# Mutating a nanobody against a bacterial HIT domain protein

The target is a bacterial HIT domain-containing protein, possibly just one domain of the full protein. The binding site combines a helical segment near its N-terminus with neighbouring loops and strands.

Target sequence: MKEDCIFCKIAAGEIPSKTIYEDEEFRVILDISPAVKGHALIIPKDHYANLFELPEALAVKVMILARKLAAHMKEVLQCDGFNLVQNNGKAAGQTVFHFHMHLIPRFENDGNQDRLCWNQLEVSPEEMEEICSKLKLKEE

Starting nanobody (VHH): EVQLVESGGGLVQAGGSLRLSCAASGSTSNIAIMGWYRQAPGKQRVVVASIWRDGDAAYSNSVKGRFTISRDNAKNTVYLQMNSLKPEDTAVYYCWLLTRNYEQYWGQGTQVTVSS

The two are predicted to dock like this:
């Protein structure tokens, strides 16, 4: 059991968790290192390292589930805001390489107002146009 | 770089009691959950009981009401009080913990044998 994915085992129920929702495809747990009370993780039961490995059908289902859970948590916790965070790769802060989506209820004075912030970049009009051209998808 | 050492196993008659203990050493500052798994002959290793740093505990259905888990955070030690033991409780019992970084550590196991 040494090289196995920890989130595979948590999603399968082989490792204890505070589970708030479960179906055949997902387990939703409270994060053991929460940013706020109610910080949850949506974890698929099958192993996908990141968003790029996640099947389209599951990508649709995870967003639908996230919306449903966020609405429920908003009613129960009376939070003032909500973050959905999904990190892909070490540079984006992913530390466990099994796809998971954070559900983070936010409160006006939760002490995390500077979380999920970045410095704004100044980009010239020429750079903006160049980036736009490079990123334009063919079917646009 | 966490080491777990179990003690307290042994042979006991049905209806008897045992108390297991497990001490964690090494890099212990990040421990979130401690607990006990067991593996009966020919079966998979399964969770018996777990306890969070704040004392919140959970039990498998097969041991509820008979087993009690507790922990001493100052000593990084977890205990399993096993009462009303049955022959089906016979297994190797493994101490286990999970860190806040989602890392697992296992003890080497201690045999518990319940005779009828």
């Amino acid at each position: 059991m040494k090289e196995d994915c920890i989130f595979c085992k948590i999603a399968a129920g082989e490792i204890p968790s505070k589970t708030i929702y479960e179906d055949e495809e997902f387990r939703v747990i409270l994060d053991i290192s929460p940013a706020v009370k109610g910080h949850a993780l949506i974890i698929p039961k099958d192993h996908y390292a990141n968003l790029f490995e996640l099947p389209e059908a599951l990508a649709v289902k995870v967003m639908i589930l996230a919306r449903k859970l966020a609405a429920h948590m908003k009613e129960v916790l009376q939070c003032d805001g909500f973050n959905l965070v999904q990190n892909n790769g070490k540079a984006a802060g992913q530390t466990v390489f099994h796809f998971h989506m954070h559900l983070i209820p936010r409160f006006e004075n939760d002490g995390n107002q500077d979380r999920l912030c970045w410095n704004q970049l100044e980009v010239s009009p020429e750079e903006m146009e160049e980036i736009c051209s490079k990123l334009k998808l063919k079917e646009e | 770089e966490v080491q777990l050492v179990e003690s307290g196993g042994g042979l006991v008659q049905a209806g008897g009691s045992l108390r297991l203990s497990c001490a964690a050493s090494g890099s212990t500052s990040n421990i979130a959950i401690m607990g006990w798994y067991r593996q009966a002959p020919g079966k998979q290793r399964v969770v018996v009981a777990s306890i969070w740093r704040d004392g919140d505990a959970a039990y498998s259905n097969s041991v509820k009401g008979r087993f009690t888990i507790s922990r001493d955070n100052a000593k990084n030690t977890v205990y399993l009080q096993m009462n009303s033991l049955k022959p089906e409780d016979t297994a190797v019992y493994y101490c286990w913990l999970l860190t806040r970084n989602y890392e697992q550590y296992w003890g080497q196991g201690t045999q518990v044998t319940v005779s009828s």

Residues are numbered sequentially along each chain, without an antibody numbering scheme. All structures and outcomes here are model predictions, and none comes from an experiment. Each step mutates the best design so far and is compared with it.

## Step 1: L98R, R100M and Y102I

All three positions lie in CDR3. L98 rests on target I6 and I32, and the backbone of R100 hydrogen-bonds to target S33. Y102 sits among target I6, F7, I10 and I32, hydrogen-bonding to D31 and the I32 backbone.

The variant comes out far behind in the prediction, with no reliable docked structure. Putting a charge against greasy residues and removing the tyrosine are both plausible causes.

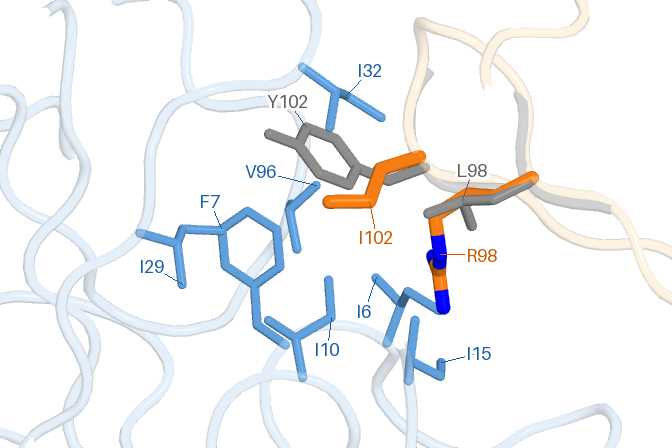
Y102I and L98R, overlaid on the earlier pose near target I6, F7, I10 and I32, with old side chains gray, new ones orange and target residues blue. Only one of the repeated predictions is pictured each time, with dashes for its possible hydrogen bonds; the text follows the consensus of the predictions, so the two can differ.

## Step 2: S50R, R100V and Q104V

S50 in CDR2 lies against target P16. In CDR3, R100 bonds to target S33 and Q104 touches target I6.

This design also falls far behind, and the model cannot place it with confidence. Arginine may be too large for the space beside P16, though it is not tested alone.

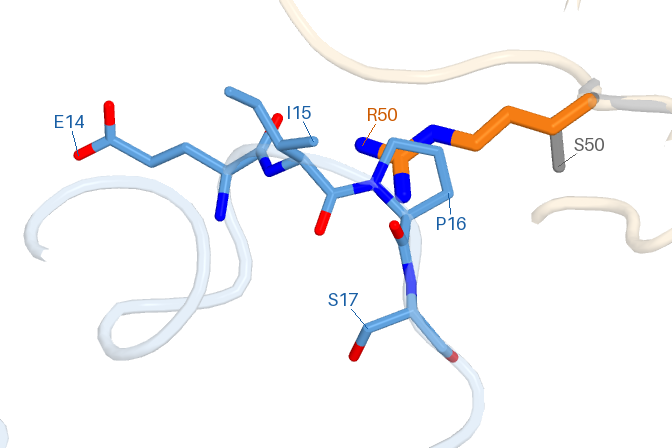
S50R, overlaid on the earlier pose beside target I15, P16 and S17.

## Step 3: I33V, L98F and Y102H

I33 in CDR1 only grazes target P16 and I32, while L98 and Y102 cover target I6 and I32.

The prediction puts the variant far behind, without a trustworthy pose. Phenylalanine may crowd this patch, or histidine may lack tyrosine's reach.

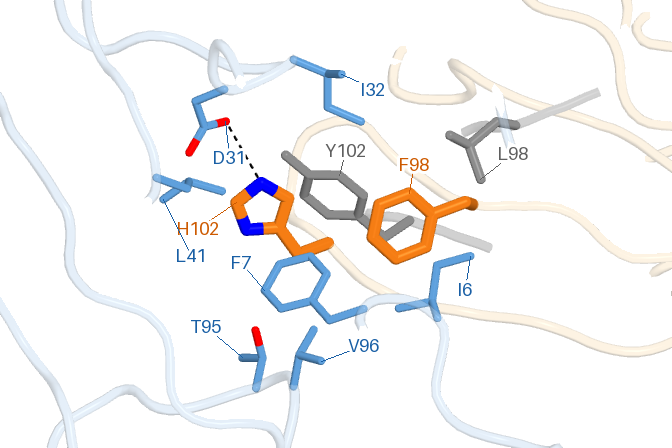
Y102H and L98F near target I6, F7, D31 and I32.

## Step 4: D56R, R100K and Y102M

D56 in CDR2 forms a salt bridge with target K18. R100 and Y102 hold the target loop from D31 to S33.

The result lands far behind, with its binding pose uncertain. Arginine could repel K18, and methionine lacks tyrosine's ring and hydroxyl, so either might contribute.

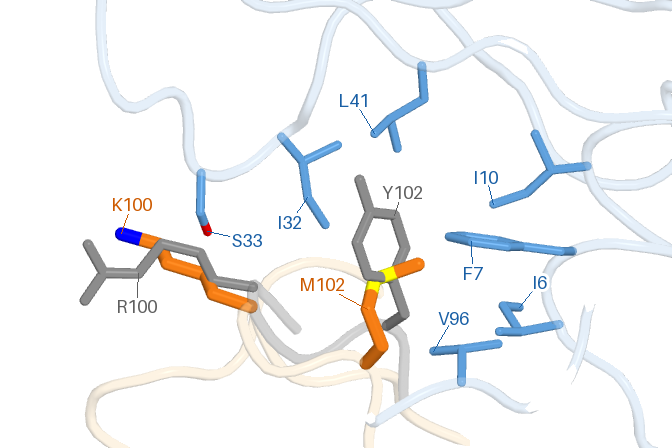
Y102M and R100K near target F7, I10, I32 and S33.

## Step 5: R100V

Here R100, whose backbone bonds to target S33, changes alone.

The variant comes out about level and is not kept. V100 leans on S33 in place of the hydrogen bond. The arginine side chain seems dispensable, which points to S50R or Q104V as the trouble in step 2.

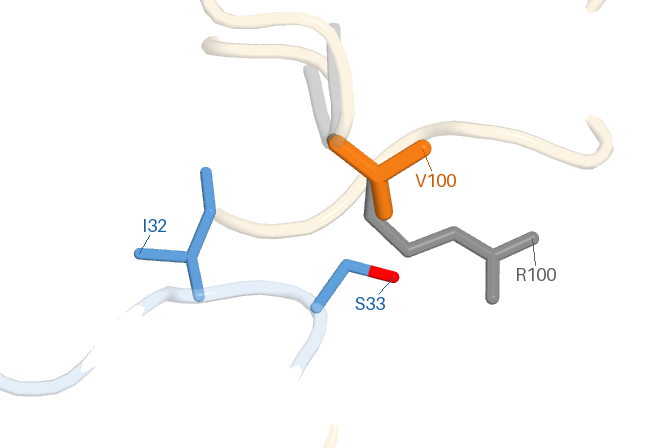
R100V beside target I32 and S33.

## Step 6: I33R

Binder I33 makes only glancing contact with target P16 and I32.

This single mutation leaves the design far behind in the prediction, with no dependable pose. A long, charged side chain probably fits poorly between these nonpolar residues. Light contact does not mean a position is free to change.

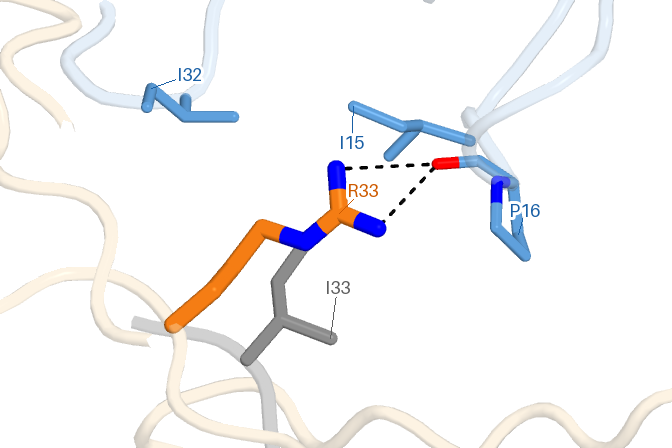
I33R near target I15, P16 and I32.

## Step 7: D56Y

This mutation replaces the CDR2 aspartate that pairs with target K18.

It comes out ahead and becomes the best design so far. Y56 merely brushes target P16 and K18, but other contacts appear. Framework residue Y37 gains a hydrogen bond to target E14, framework V47 also meets E14, and binder A58 settles on P16. The gain may reflect a shift in how the nanobody sits, since the tyrosine's own contacts do not explain it.

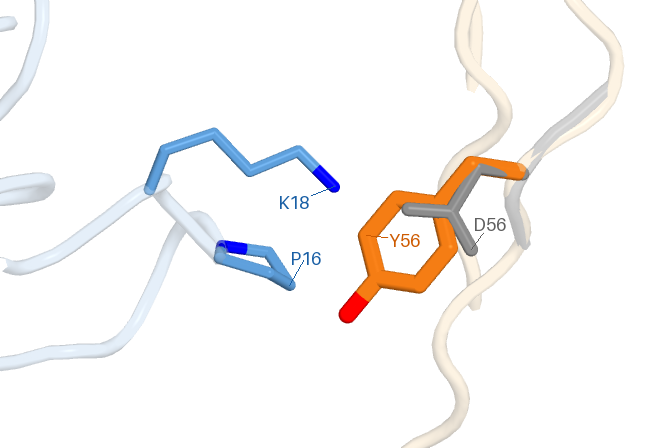
D56Y beside target P16 and K18, with the old binder overlaid on the new pose.

## Step 8: M34T, A58E and Q104E

M34 in CDR1 has no lasting target contact, and A58 in CDR2 rests on target P16. Q104 now touches target I6 and hydrogen-bonds to K9 and the D4 backbone.

The prediction puts this trio ahead, and all three are carried forward. E58 forms a salt bridge with target K18, and E104 forms one with K9 while staying on I6. T34 remains away from the target.

Nearby, binder A32 gains target I32 and binder W96 gains P16. Y37 switches to the E14 backbone, V47 leaves E14, and Y102 loses target V96. Pairing acids with the lysines is a likely benefit, but no mutation can be credited alone.

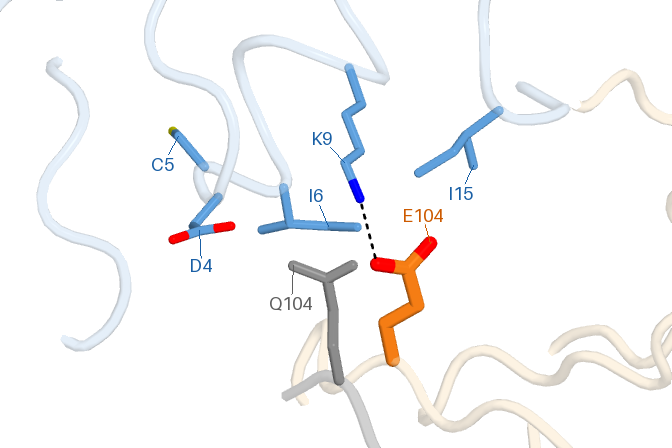
Q104E among target D4, I6 and K9.

## Step 9: S50A, Y56D and T99N

S50, Y56 and CDR3 residue T99 now only skim target P16, K18 and I32, respectively.

Together the mutations come out ahead, giving a new best design so far. A50 fits against P16, joined by framework V47. D56 restores its salt bridge with K18, while N99 stays marginal.

Alanine plausibly suits proline's nonpolar ring better than serine does. The return of aspartate after step 7 suggests that the preference at 56 depends on its neighbours, or that the accompanying mutations supply the gain.

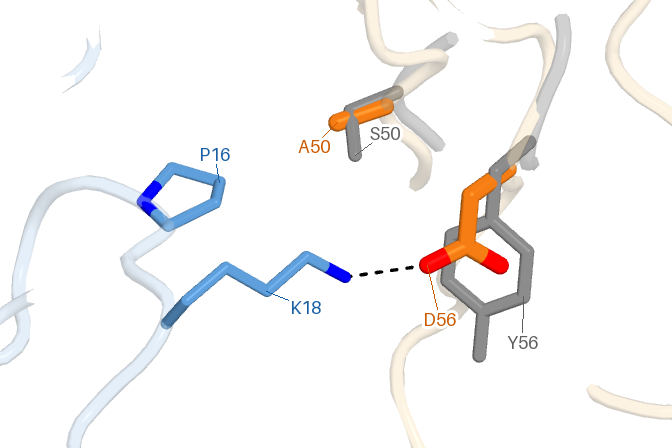
S50A and Y56D beside target P16 and K18.

## Step 10: A50S, W52L and E104Q

A50 touches target P16, and W52 in CDR2 spans P16, S17 and K18. E104 lies on target I6 and pairs with K9.

The variant drops far behind. S50 keeps P16, but L52 misses S17, and Q104 retains only a hydrogen bond to the D4 backbone. Binder V47 and W96 lose P16, Y37 moves from E14 to K9, and I33 gains I15 and P16. Losing both a broad ring and a charge pair probably unsettles the interface.

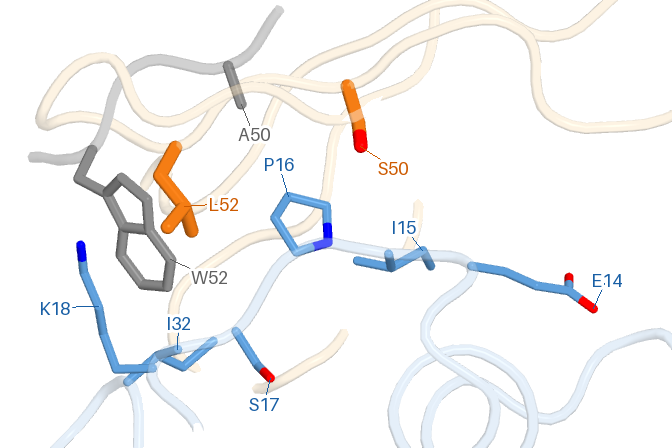
W52L and A50S along target P16, S17 and K18.

## Step 11: I33M, W96L and E104F

I33 grazes target P16, W96 in CDR3 covers I15 and P16, and E104 contacts I6 and K9.

This combination comes out behind in the prediction. M33 reaches P16, but L96 keeps only I15, and A50 loses P16. F104 lies across target D4, I6 and K9 with no salt bridge. The added nonpolar contact apparently cannot make up for what is lost.

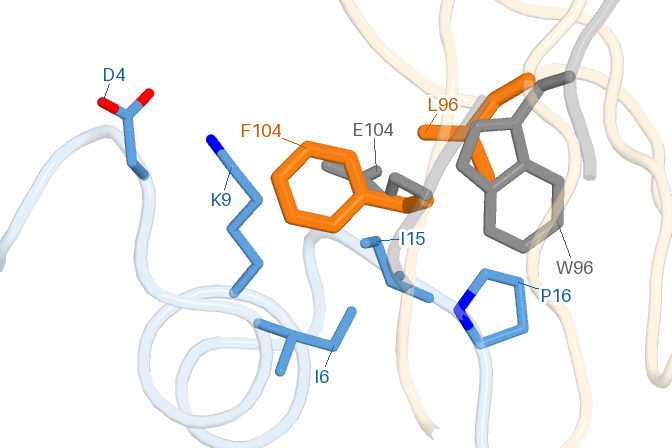
E104F and W96L near target D4, I6, K9, I15 and P16.

## Step 12: W96I, R100N and E104S

W96 and E104 start with those same contacts, while R100 now only brushes target I32 and S33.

The design finishes far behind. N100 meets S33, but I96 hardly reaches I15, S104 hardly reaches I6, and binder Y102 loses I6. The smaller side chains at 96 and 104 probably leave the site poorly covered, and the K9 salt bridge is gone too.

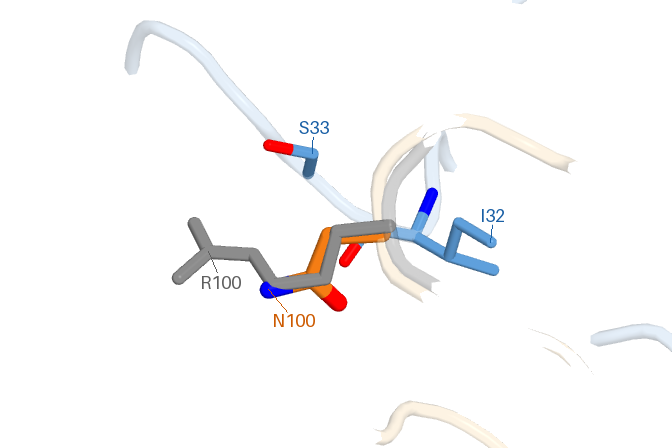
R100N beside target I32 and S33.

## Step 13: A50S, W52F and E58A

A50 and W52 lie along the target stretch from P16 to K18, which E58 now touches only lightly.

In the prediction, the variant comes out behind. S50 and F52 keep the same partners, A58 loses steady contact, and binder D54 picks up a salt bridge with K18. These contacts do not clearly explain the decline. It is milder than in step 10, which would fit an aromatic preference at 52, though the other mutations differ.

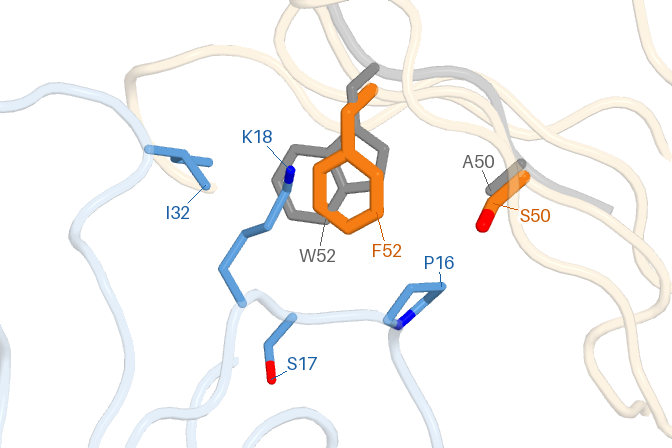
W52F and A50S beside target P16, S17 and K18.

## Step 14: Y102N

Y102 nestles among target I6, F7, I10, D31 and I32, hydrogen-bonding to D31 and the I32 backbone.

With this mutation alone, the design falls behind. N102 touches only I6. Tyrosine seems to fill the hydrophobic pocket while reaching its polar rim, a combination that isoleucine, histidine and methionine may also have failed to supply.

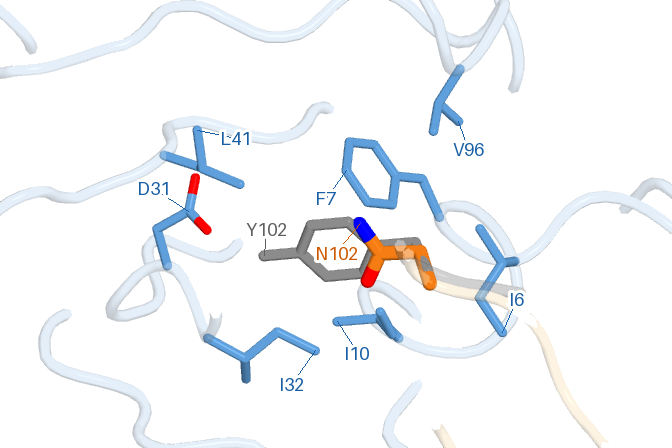
Y102N among target I6, F7, I10, D31 and I32.

## Step 15: A57T

A57 in CDR2 makes no sustained contact with the target.

The prediction is essentially unchanged, so alanine stays. T57 does not engage the target either, which probably explains the tie.

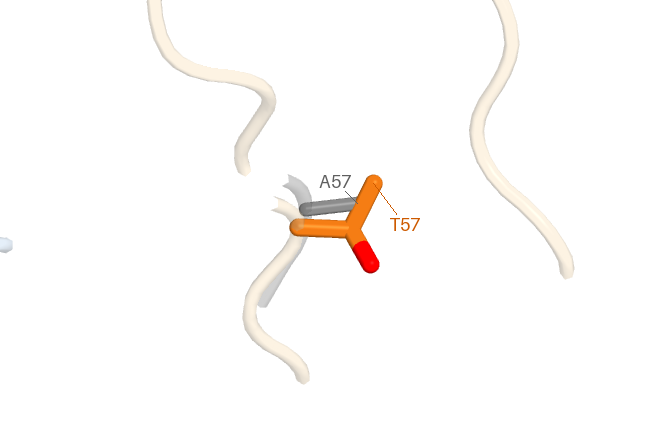
A57T, with no target residue close enough to draw.

## Step 16: A32R, D56T and R100Y

A32 in CDR1 rests on target I32, D56 pairs with K18, and R100 skims I32 and S33.

This variant comes out behind. R32 keeps I32 and hydrogen-bonds to its backbone, and the backbone of Y100 bonds to S33, but T56 only grazes K18. The lost salt bridge may contribute, although step 7 shows that it is not always needed. Arginine's bulk at 32 is another candidate.

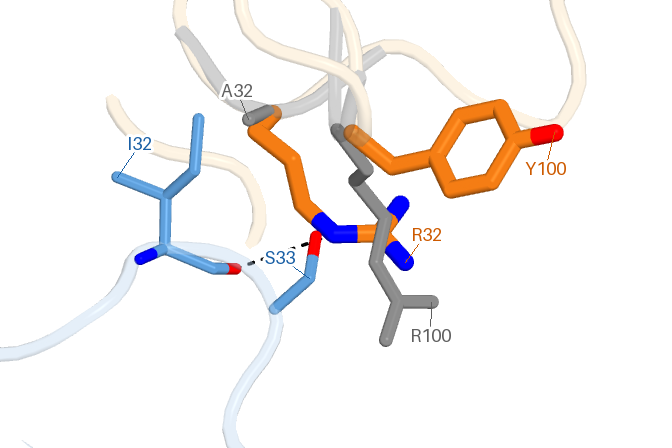
R100Y and A32R beside target I32 and S33.

## The best design

The design from step 9 is the best overall. It carries M34T, S50A, A58E, T99N and Q104E, and comes out far ahead of the start, with a confidently predicted interface.

Final nanobody: EVQLVESGGGLVQAGGSLRLSCAASGSTSNIAITGWYRQAPGKQRVVVAAIWRDGDAEYSNSVKGRFTISRDNAKNTVYLQMNSLKPEDTAVYYCWLLNRNYEEYWGQGTQVTVSS

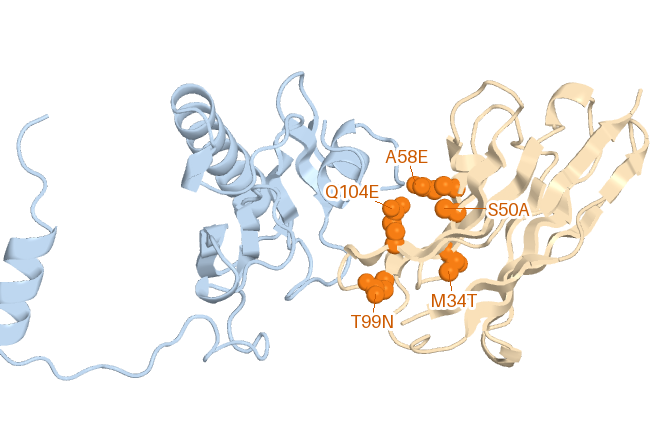
The final complex, with the target pale blue, the binder pale orange and side chains that differ from the start as orange spheres.

## What this target wants from a binder

The predictions favor nonpolar cover over two patches. On the patch formed by target I6, F7, I10 and I32, they favor tyrosine at binder 102, which also bonds to D31, supported by L98 and A32. Around target I15 and P16, they favor the broad rings of W52 and W96 beside a small A50, with framework V47 on P16 and Y37 bonding to the E14 backbone.

At the edges, the favored design offers acids to the target's lysines: E104 to K9 and D56 to K18, with E58 nearby. The preference at 56 appears to depend on context, while 57 and 100 each tolerate the substitution tested alone.

The clearest things to avoid are arginine at binder 33 and asparagine at 102. With less certainty, because the mutations came in groups, the predictions also disfavor other replacements of Y102, shrinking either tryptophan, removing the charge at 104, and placing arginine at 32, 50, 56 or 98.